Interviewer: The target is a DUF4783 domain-containing protein from a Flavobacteriales bacterium.

Target sequence: MARFLRNDTLATMKKLASIILSLCFALSIGFAQNANETINSAIKLGNYKELSKLFDTKVELTIASKEASYSKAQAELIVKDFFAKDKVTNYQVIHQGKSPDGAQYAIGTLTTSTNSYRTYVLTKDVNGSLRIQQLRFETNE

Starting binder sequence: DPEEEYERRRRMYRRMFFRMMRRIWRGYQRMKRRAEESGGGSEEELERAQEMFSMGMDYLHMMFAQMMQQQ

Predicted starting complex, target first:
């Protein structure tokens, strides 16, 4: 072996661990984390019923290019149909944060058997419960 | 009609917001592609791309919250 690379590899891994820990620290704001984890799990599993339990009474829903406001019941049927036609293979949140008006948002990627989507999920506290106000799955190109 | 004007303005701001979000997203995708092409994805470059995306999205949300308050 012409070179010994162990120190460079360890330094890179320690930098990565430190950055991940810092991001976790910045995101440890409390209770909002639990709702986001429930949403993330429901999307990862294509679990339209669990996802729809978190819908507000009206939800701005965008799938591909079709954008409209729907009742909770209508949005459930649309998401059910979407997950049935296009199986989720991966869902990853890239960024989440909080708006000055108290809304919380998560942006990421959804990969299905046929497509890749940019995702946007907006929630707000409604009577002590976090509720989904907007859900967007838009094609990347 | 004030209610119709409010709805029209709200739709306009939403369109502007998502148009700007798509620009920030495309920038992120370009940085990510370059990092992946430069030798199997420099971990530092990929993390920087994500950090810049995060900062851009936080700034965008703050800007639109301020615009809605002034209206």
């Amino acid at each position: 072996m012409a070179r010994f690379l162990r120190n460079d590899t360890l330094a890179t891994m320690k930098k990565l661990a430190s950055i991940i820990l810092s991001l976790c620290f910045a995101l440890s704001i409390g209770f909002a984390q639990n709702a986001n984890e429930t949403i993330n799990s429901a999307i990862k599993l294509g679990n339209y019923k669990e996802l729809s339990k978190l819908f507000d009474t009206k939800v701005e829903l965008t799938i591909a290019s079709k954008e409209a406001s729907y009742s909770k019941a209508q949005a459930e049927l649309i998401v059910k149909d979407f997950f049935a036609k296009d199986k989720v293979t991966n869902y990853q949140v890239i960024h989440q944060g909080k708006s000055p008006d108290g809304a919380q948002y998560a942006i990421g990627t959804l990969t299905t058997s046929t497509n890749s989507y940019r995702t946007y999920v907006l929630t707000k506290d409604v009577n002590g419960s976090l509720r989904i106000q907007q859900l967007r799955f838009e094609t990347n190109e | 009609d004030p209610e119709e004007e409010y709805e029209r303005r709200r739709r306009m701001y939403r369109r502007m917001f998502f148009r700007m979000m798509r620009r920030i997203w495309r920038g992120y995708q370009r940085m990510k592609r370059r990092a992946e092409e430069s030798g199997g994805g420099s971990e530092e470059e990929l993390e920087r791309a994500q950090e810049m995306f995060s900062m851009g999205m936080d700034y965008l949300h703050m800007m639109f919250a301020q615009m809605m308050q002034q209206q």

All structures and binding effects here are computed, and none has been checked by experiment.

In the first trial, what do Arg14→Lys, Met20→Gln and Gln29→Lys do for the binder?

Designer: They are predicted to improve binding, so this becomes the parent, the design on which further changes are made. Lys14 keeps arginine's salt bridges to target Glu60 and Glu67, though near the target's positive Arg136. Position 20 has no lasting contact either way, and Lys29 just reaches target Asn140. These small differences don't explain the gain.

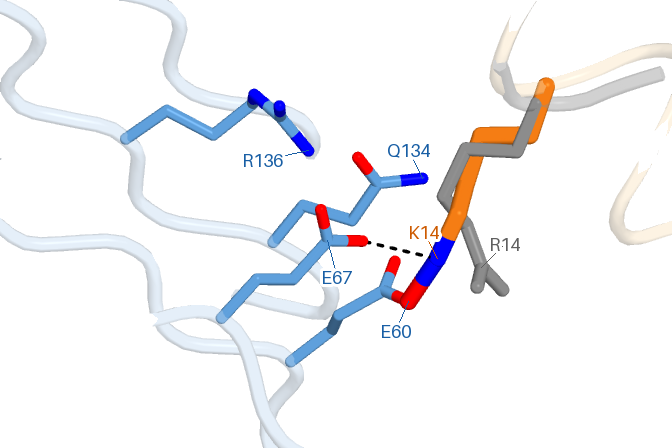
Arg14→Lys, with the old side chain gray, the new one orange, and target Glu60, Glu67, Gln134 and Arg136 blue. Throughout, dashed lines are the polar contacts of just the one model drawn; the text counts only contacts that most of the models share.

Interviewer: What about Phe18→Gln, Met21→Trp and Met57→Leu?

Designer: The calculation strongly disfavors them. In the parent, these positions cover target Ile107, Tyr120 and Arg136. The variant cannot be placed reliably, so lost aromatic packing or crowding by tryptophan can only be guesses.

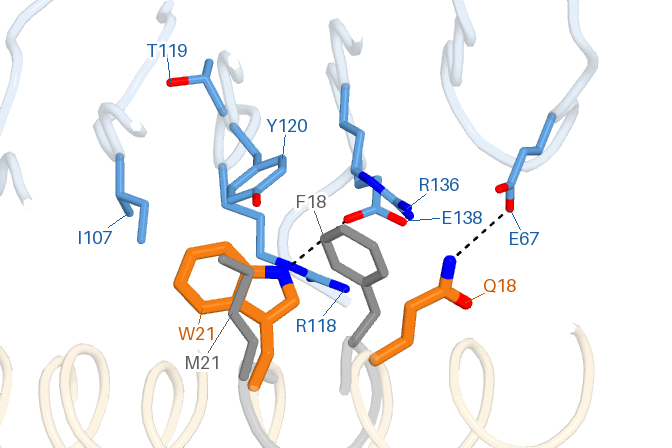
Met21→Trp and Phe18→Gln, with target Ile107, Arg118, Tyr120 and Arg136.

Interviewer: And Trp25→Gln with Phe53→Leu?

Designer: That variant is predicted to bind worse. Trp25, on the binder's first helix, lies against target Ile94, Ile107 and Arg118 and hydrogen-bonds to Asn140, whereas glutamine only grazes Ile107 and Arg118. Leu53, on the second helix, keeps phenylalanine's partners, making the lost tryptophan ring the likelier cause.

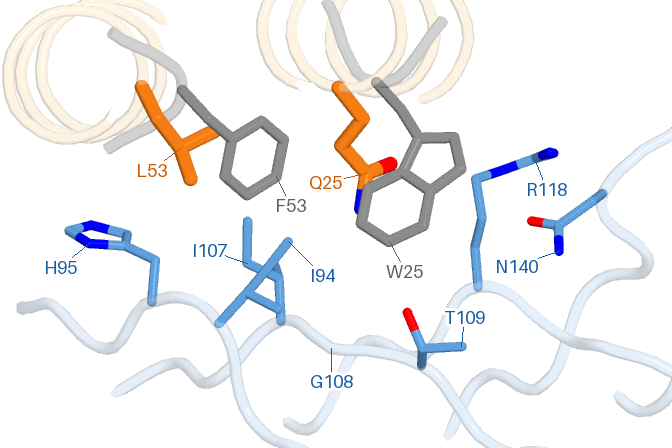
Trp25→Gln and Phe53→Leu, with target Ile94, His95, Ile107 and Asn140.

Interviewer: How does Phe53→Val fare alongside Met62→Asn?

Designer: The pair is predicted to be very damaging. Val53 still meets target His95 and Ile107 but no longer reaches Ile94, and binder Trp25 loses Ile107. Asn62 sits more snugly on target Pro100 than methionine does. Valine may be too short to fill this hydrophobic patch.

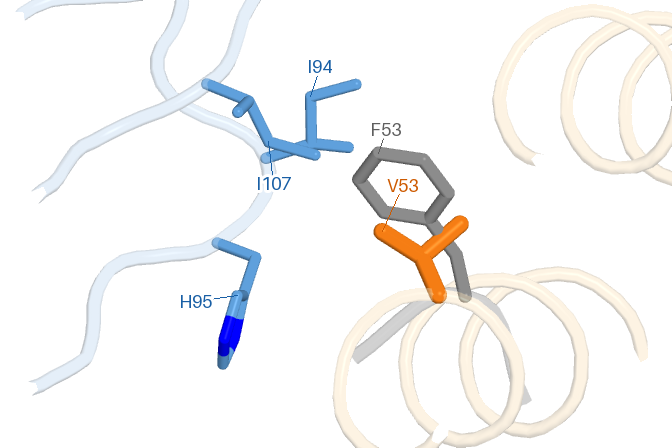
Phe53→Val beside target Ile94, His95 and Ile107.

Interviewer: What comes of Phe17→Pro and Arg22→Lys?

Designer: They are expected to hurt. Pro17 gives up the ring's contact with target Tyr120, and binder Lys14 loses its bridge to target Glu67, perhaps because proline distorts the helix. Lys22 stays against target Arg118 and adds a salt bridge to Glu141, apparently too little compensation.

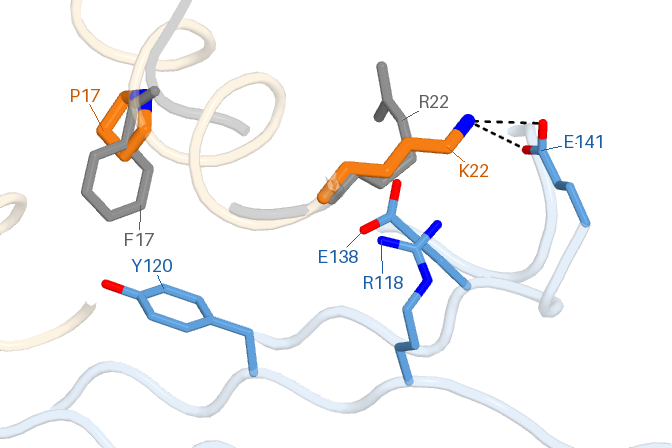
Arg22→Lys and Phe17→Pro, with target Arg118, Tyr120 and Glu141.

Interviewer: Take Phe18→Lys, Met21→Leu and Ser54→Ala.

Designer: These are predicted to be tolerated, without a gain, so the parent stays. Lys18 trades packing on target Tyr120 for a salt bridge to Glu67, while lying against the like-charged Arg136. Leu21 keeps target Tyr120 and exchanges Ile107 for Arg118. Ala54 touches target His95 without serine's hydrogen bond. Gains and losses may cancel.

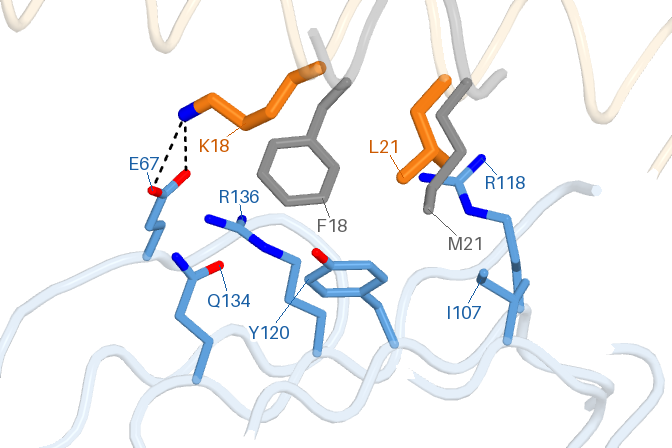
Phe18→Lys and Met21→Leu, with target Glu67, Arg118, Tyr120 and Arg136.

Interviewer: What happens with His61→Lys and Ala65→Met?

Designer: They are predicted to impair binding. His61 nestles among target Ser99, Tyr105 and Tyr120, hydrogen-bonding to the last, while lysine merely brushes Lys98 and Pro100. Binder Asp58 also loses its hydrogen bonds. Position 65 rests on target Pro100 either way, which points to the missing histidine.

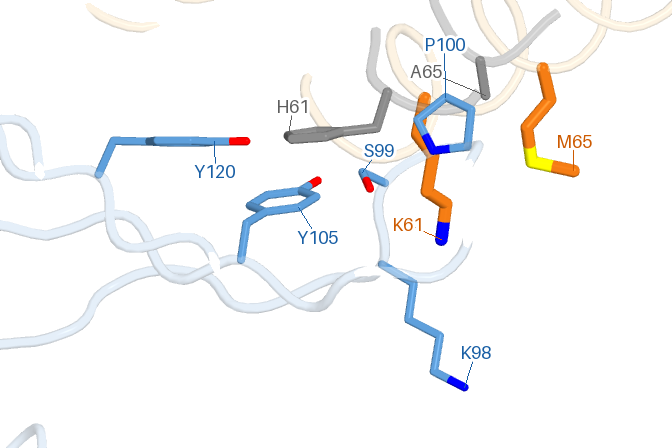
His61→Lys and Ala65→Met, with target Pro100, Tyr105 and Tyr120.

Interviewer: And Phe18→Met with Lys29→Arg?

Designer: This pair is disfavored by the calculation. Met18 keeps target Arg136 but loses Tyr120, without the salt bridge lysine makes from that position. Arg29 gains fuller contact with target Asn140, which seemingly cannot make up for it.

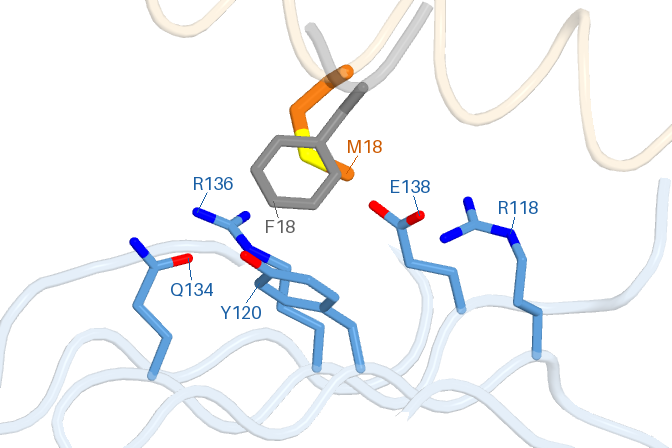
Phe18→Met near target Tyr120, Gln134 and Arg136.

Interviewer: How about Gln50→Glu and Ser54→Thr?

Designer: They are expected to hurt badly. Gln50 lies against target Ile94 and hydrogen-bonds to its backbone. Glutamate holds no contact, plausibly because it lacks the amide's hydrogen-bond donor. Thr54 stays on target His95 but also loses a hydrogen bond, so either change may contribute.

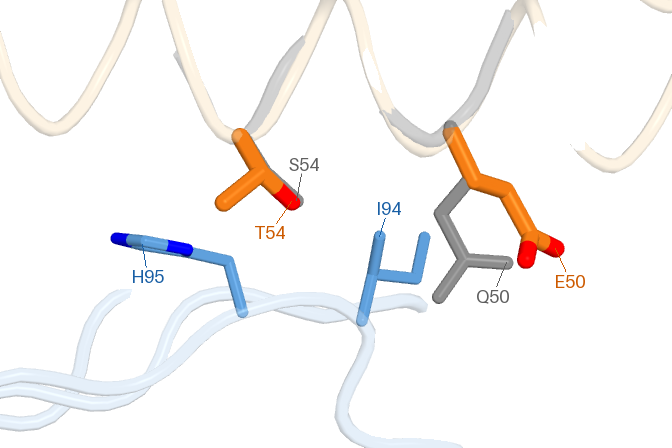
Ser54→Thr and Gln50→Glu by target Ile94 and His95, with the old binder overlaid on the new pose.

Interviewer: What do Phe18→Leu and Asp58→Ala do?

Designer: The design is predicted to bind worse. Leu18 retains target Arg136 but not Tyr120. Asp58 hydrogen-bonds to target His95 and Tyr105, whereas alanine's methyl group cannot and only skims Tyr105. Both helices give something up.

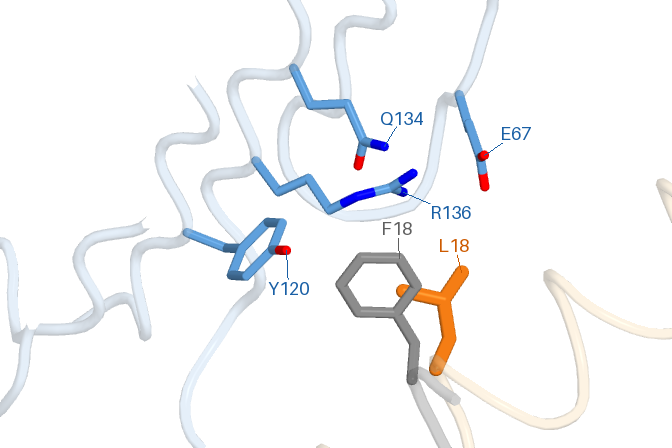
Phe18→Leu with target Glu67, Tyr120 and Arg136.

Interviewer: Suppose Phe18→Leu comes with Lys29→Pro instead.

Designer: That is also predicted to be damaging. Leu18 again misses target Tyr120. Pro29 loses lysine's light touch on target Asn140, and binder Trp25 loses its hydrogen bond there, possibly because proline disturbs the preceding helical turn.

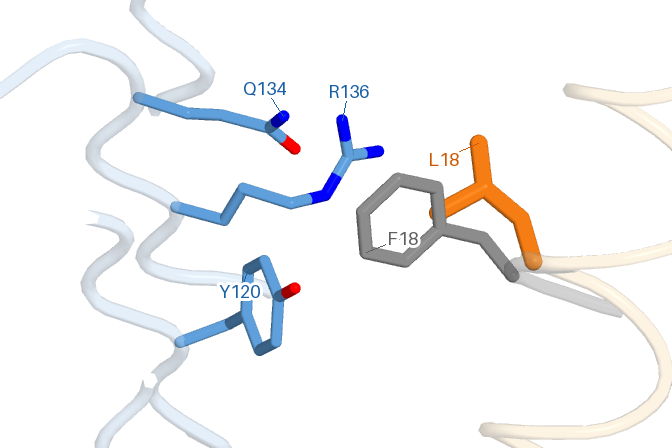
Phe18→Leu with target Tyr120, Gln134 and Arg136.

Interviewer: What about Lys14→Phe, Met21→Val and Lys29→Ile?

Designer: They are predicted to impair binding severely. Phe14 leans on target Gln134 but has no charge to pair with Glu60 and Glu67. The short Val21 leaves target Ile107 and Tyr120, scarcely reaching Arg118, and Ile29 has no stable partner. Lost charge pairing and lost packing may both matter.

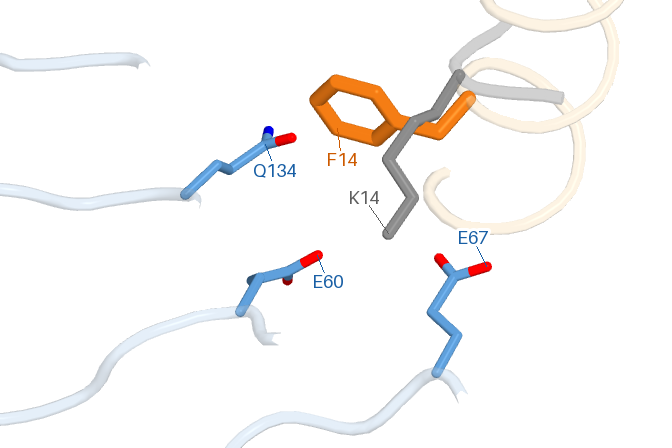
Lys14→Phe among target Glu60, Glu67 and Gln134.

Interviewer: How does the trial with Trp25→Gln, Ser54→Gln and Asp58→Ser go?

Designer: It is heavily disfavored by the calculation. Gln25 again forfeits tryptophan's broad contact. Gln54 touches target His95 without a hydrogen bond, and Ser58 drops aspartate's bonds to target His95 and Tyr105. The damage is probably shared.

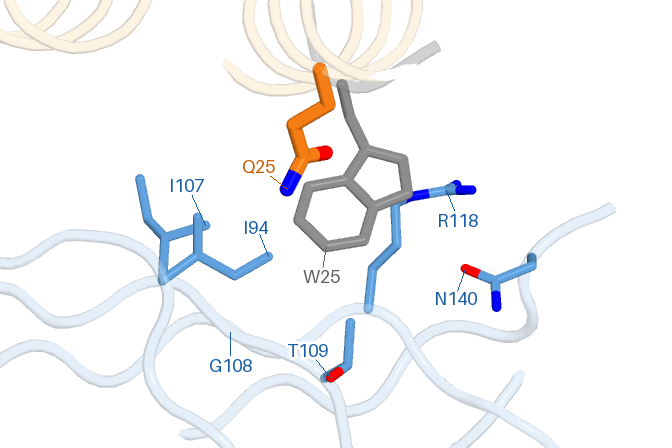
Trp25→Gln with target Ile94, Ile107, Arg118 and Asn140.

Interviewer: And Met21→Lys with Phe53→Tyr?

Designer: This variant is predicted to bind far worse, and its position on the target is uncertain. Both parent residues touch target Ile107. Burying a charge or a hydroxyl against that nonpolar side chain could be costly, but there are no dependable new contacts to confirm it.

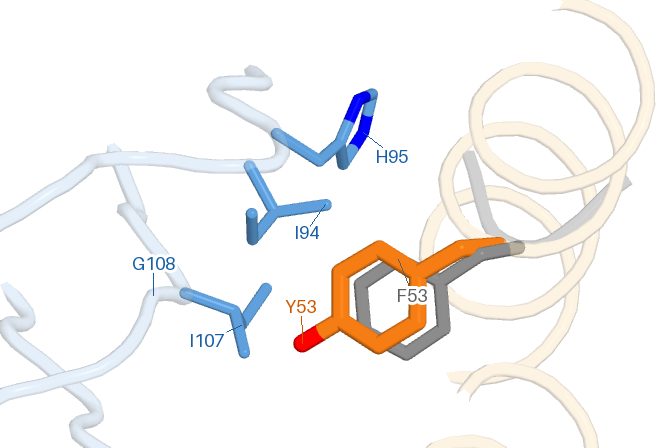
Phe53→Tyr near target Ile94, His95 and Ile107, with the variant overlaid on the parent's pose.

Interviewer: What follows from Met21→Phe and Met52→Glu?

Designer: They are predicted to be advantageous, and both enter the parent. Phe21 keeps target Ile107 and, in this model, lies on Arg118 instead of Tyr120. A flat, rigid ring may suit that surface better than flexible methionine. Position 52 makes no sustained target contact before or after, though its contribution can't be separated.

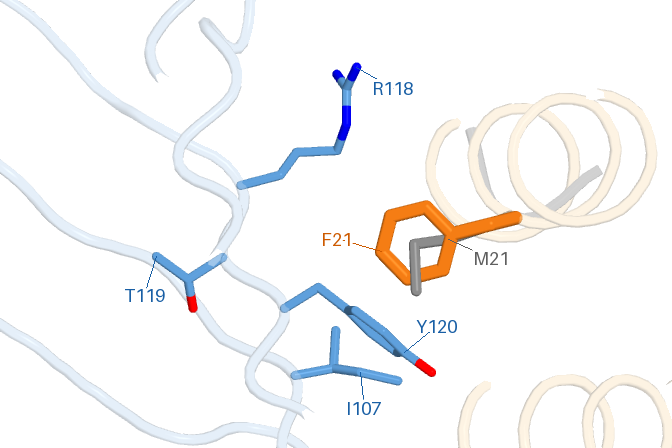
Met21→Phe beside target Ile107, Arg118 and Tyr120.

Interviewer: On that parent, what do Ser54→Gln and His61→Ile do?

Designer: They are expected to hurt a great deal. Gln54 touches target His95 but loses the hydrogen bond. Ile61 meets target Ser99 and Tyr105, but neither packs against nor bonds to Tyr120. As with lysine there, the result suggests that histidine's polar ring suits the tyrosines.

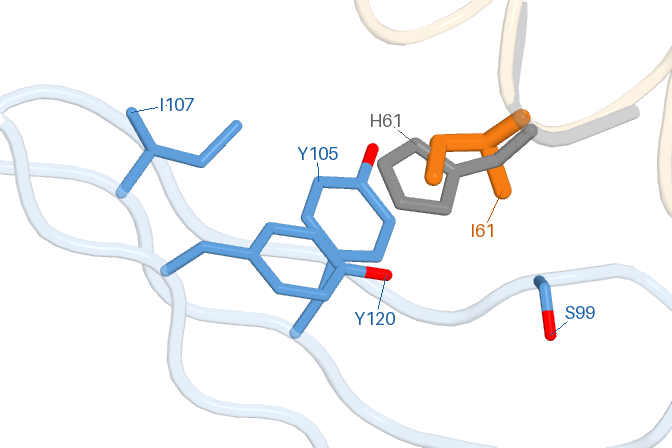
His61→Ile with target Ser99, Tyr105 and Tyr120.

Interviewer: Consider Lys14→Gln, Arg22→Ser and Ser54→Asp.

Designer: Predicted binding is about unchanged, and the parent is kept. Gln14 replaces the salt bridges with a hydrogen bond to target Glu60. Ser22 hydrogen-bonds to target Arg118 and removes a positive charge near it and Arg136, which may offset that loss. Asp54 preserves serine's bond to target His95.

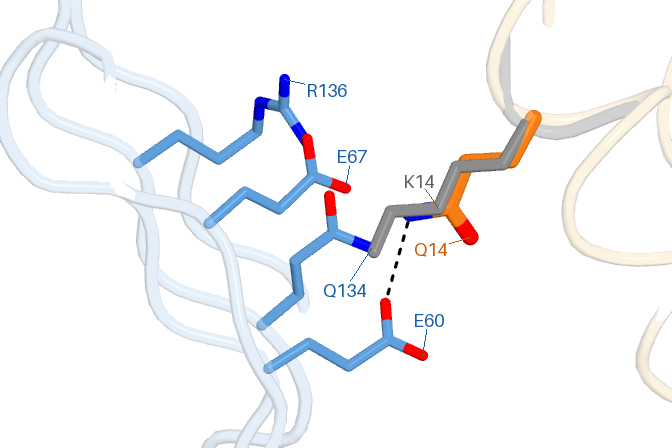
Lys14→Gln with target Glu60, Glu67 and Arg136.

Interviewer: How do Phe21→Ile and Asp58→Glu compare?

Designer: They are predicted to be neutral and aren't carried forward. Ile21 contacts target Tyr120 instead of Ile107 and Arg118, while Glu58 rests on target His95 without aspartate's hydrogen bonds. New contacts, from binder Trp25 to target Gly108 and binder Met57 to target His95, may compensate.

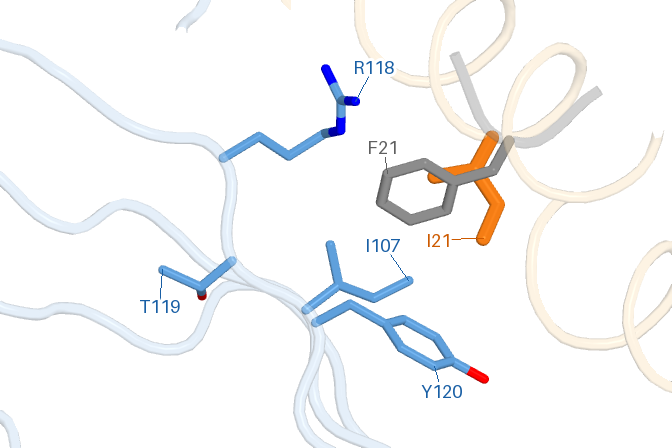
Phe21→Ile beside target Ile107, Arg118 and Tyr120.

Interviewer: And Ser54→Gly with Gln71→Leu?

Designer: These are expected to help, and both are kept. Serine touches and hydrogen-bonds to target His95, while glycine bonds to it through the backbone. Having no side chain may let the helix settle closer. Position 71, at the binder's tip, has no lasting target contact either way, but the changes aren't tested apart.

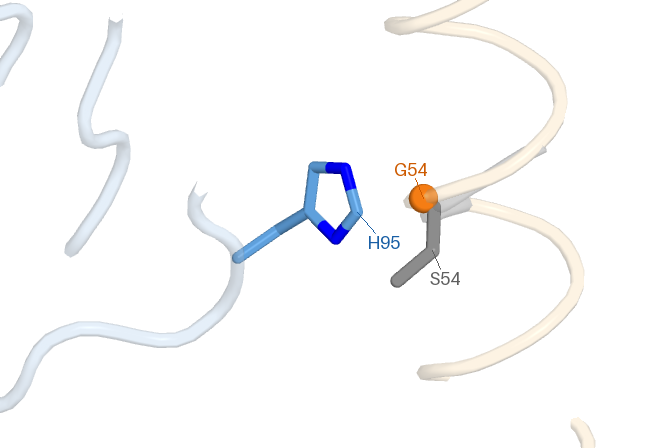
Ser54→Gly next to target His95.

Interviewer: Which design comes out best overall?

Designer: That one, which is predicted to bind far better than the start. It carries Arg14→Lys, Met20→Gln, Met21→Phe, Gln29→Lys, Met52→Glu, Ser54→Gly and Gln71→Leu.

Final sequence: DPEEEYERRRRMYKRMFFRQFRRIWRGYKRMKRRAEESGGGSEEELERAQEEFGMGMDYLHMMFAQMMQQL

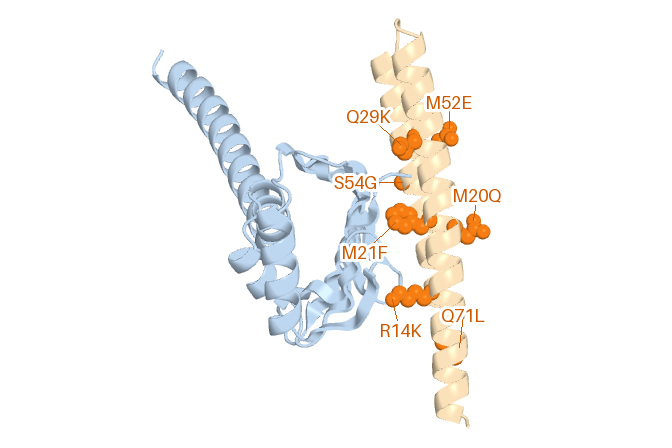
The final complex, with the target pale blue, the binder pale orange and side chains that differ from the start as orange spheres.

Interviewer: So what does this target want from a binder?

Designer: The predictions favor aromatic side chains across its strands, though the changes come in groups, so each preference is an inference. Binder Trp25 and Phe53 cover target Ile94 and Ile107, supported by binder Tyr28 and Met57. Binder Phe17, Phe18 and Phe21 gather around target Tyr120. Position 21 also accepts methionine, leucine or isoleucine, and position 18 can take a lysine that finds a salt bridge.

Around that core, the favored polar pairings are binder Gln50 with the backbone of target Ile94, binder His61 with target Tyr120, and binder Asp58 with target His95 and Tyr105, although glutamate is tolerated at 58. Binder position 14 suits a positive or hydrogen-bonding side chain facing target Glu60 and Glu67. Position 54 suits glycine, with serine, alanine and aspartate also accepted.

The calculations argue against prolines in the first helix, smaller side chains at 25 or 53, glutamate at 50 and replacing His61. Phenylalanine at 14, leucine, methionine or glutamine at 18, valine, lysine or tryptophan at 21, and threonine or glutamine at 54 likewise appear only in designs predicted to bind worse.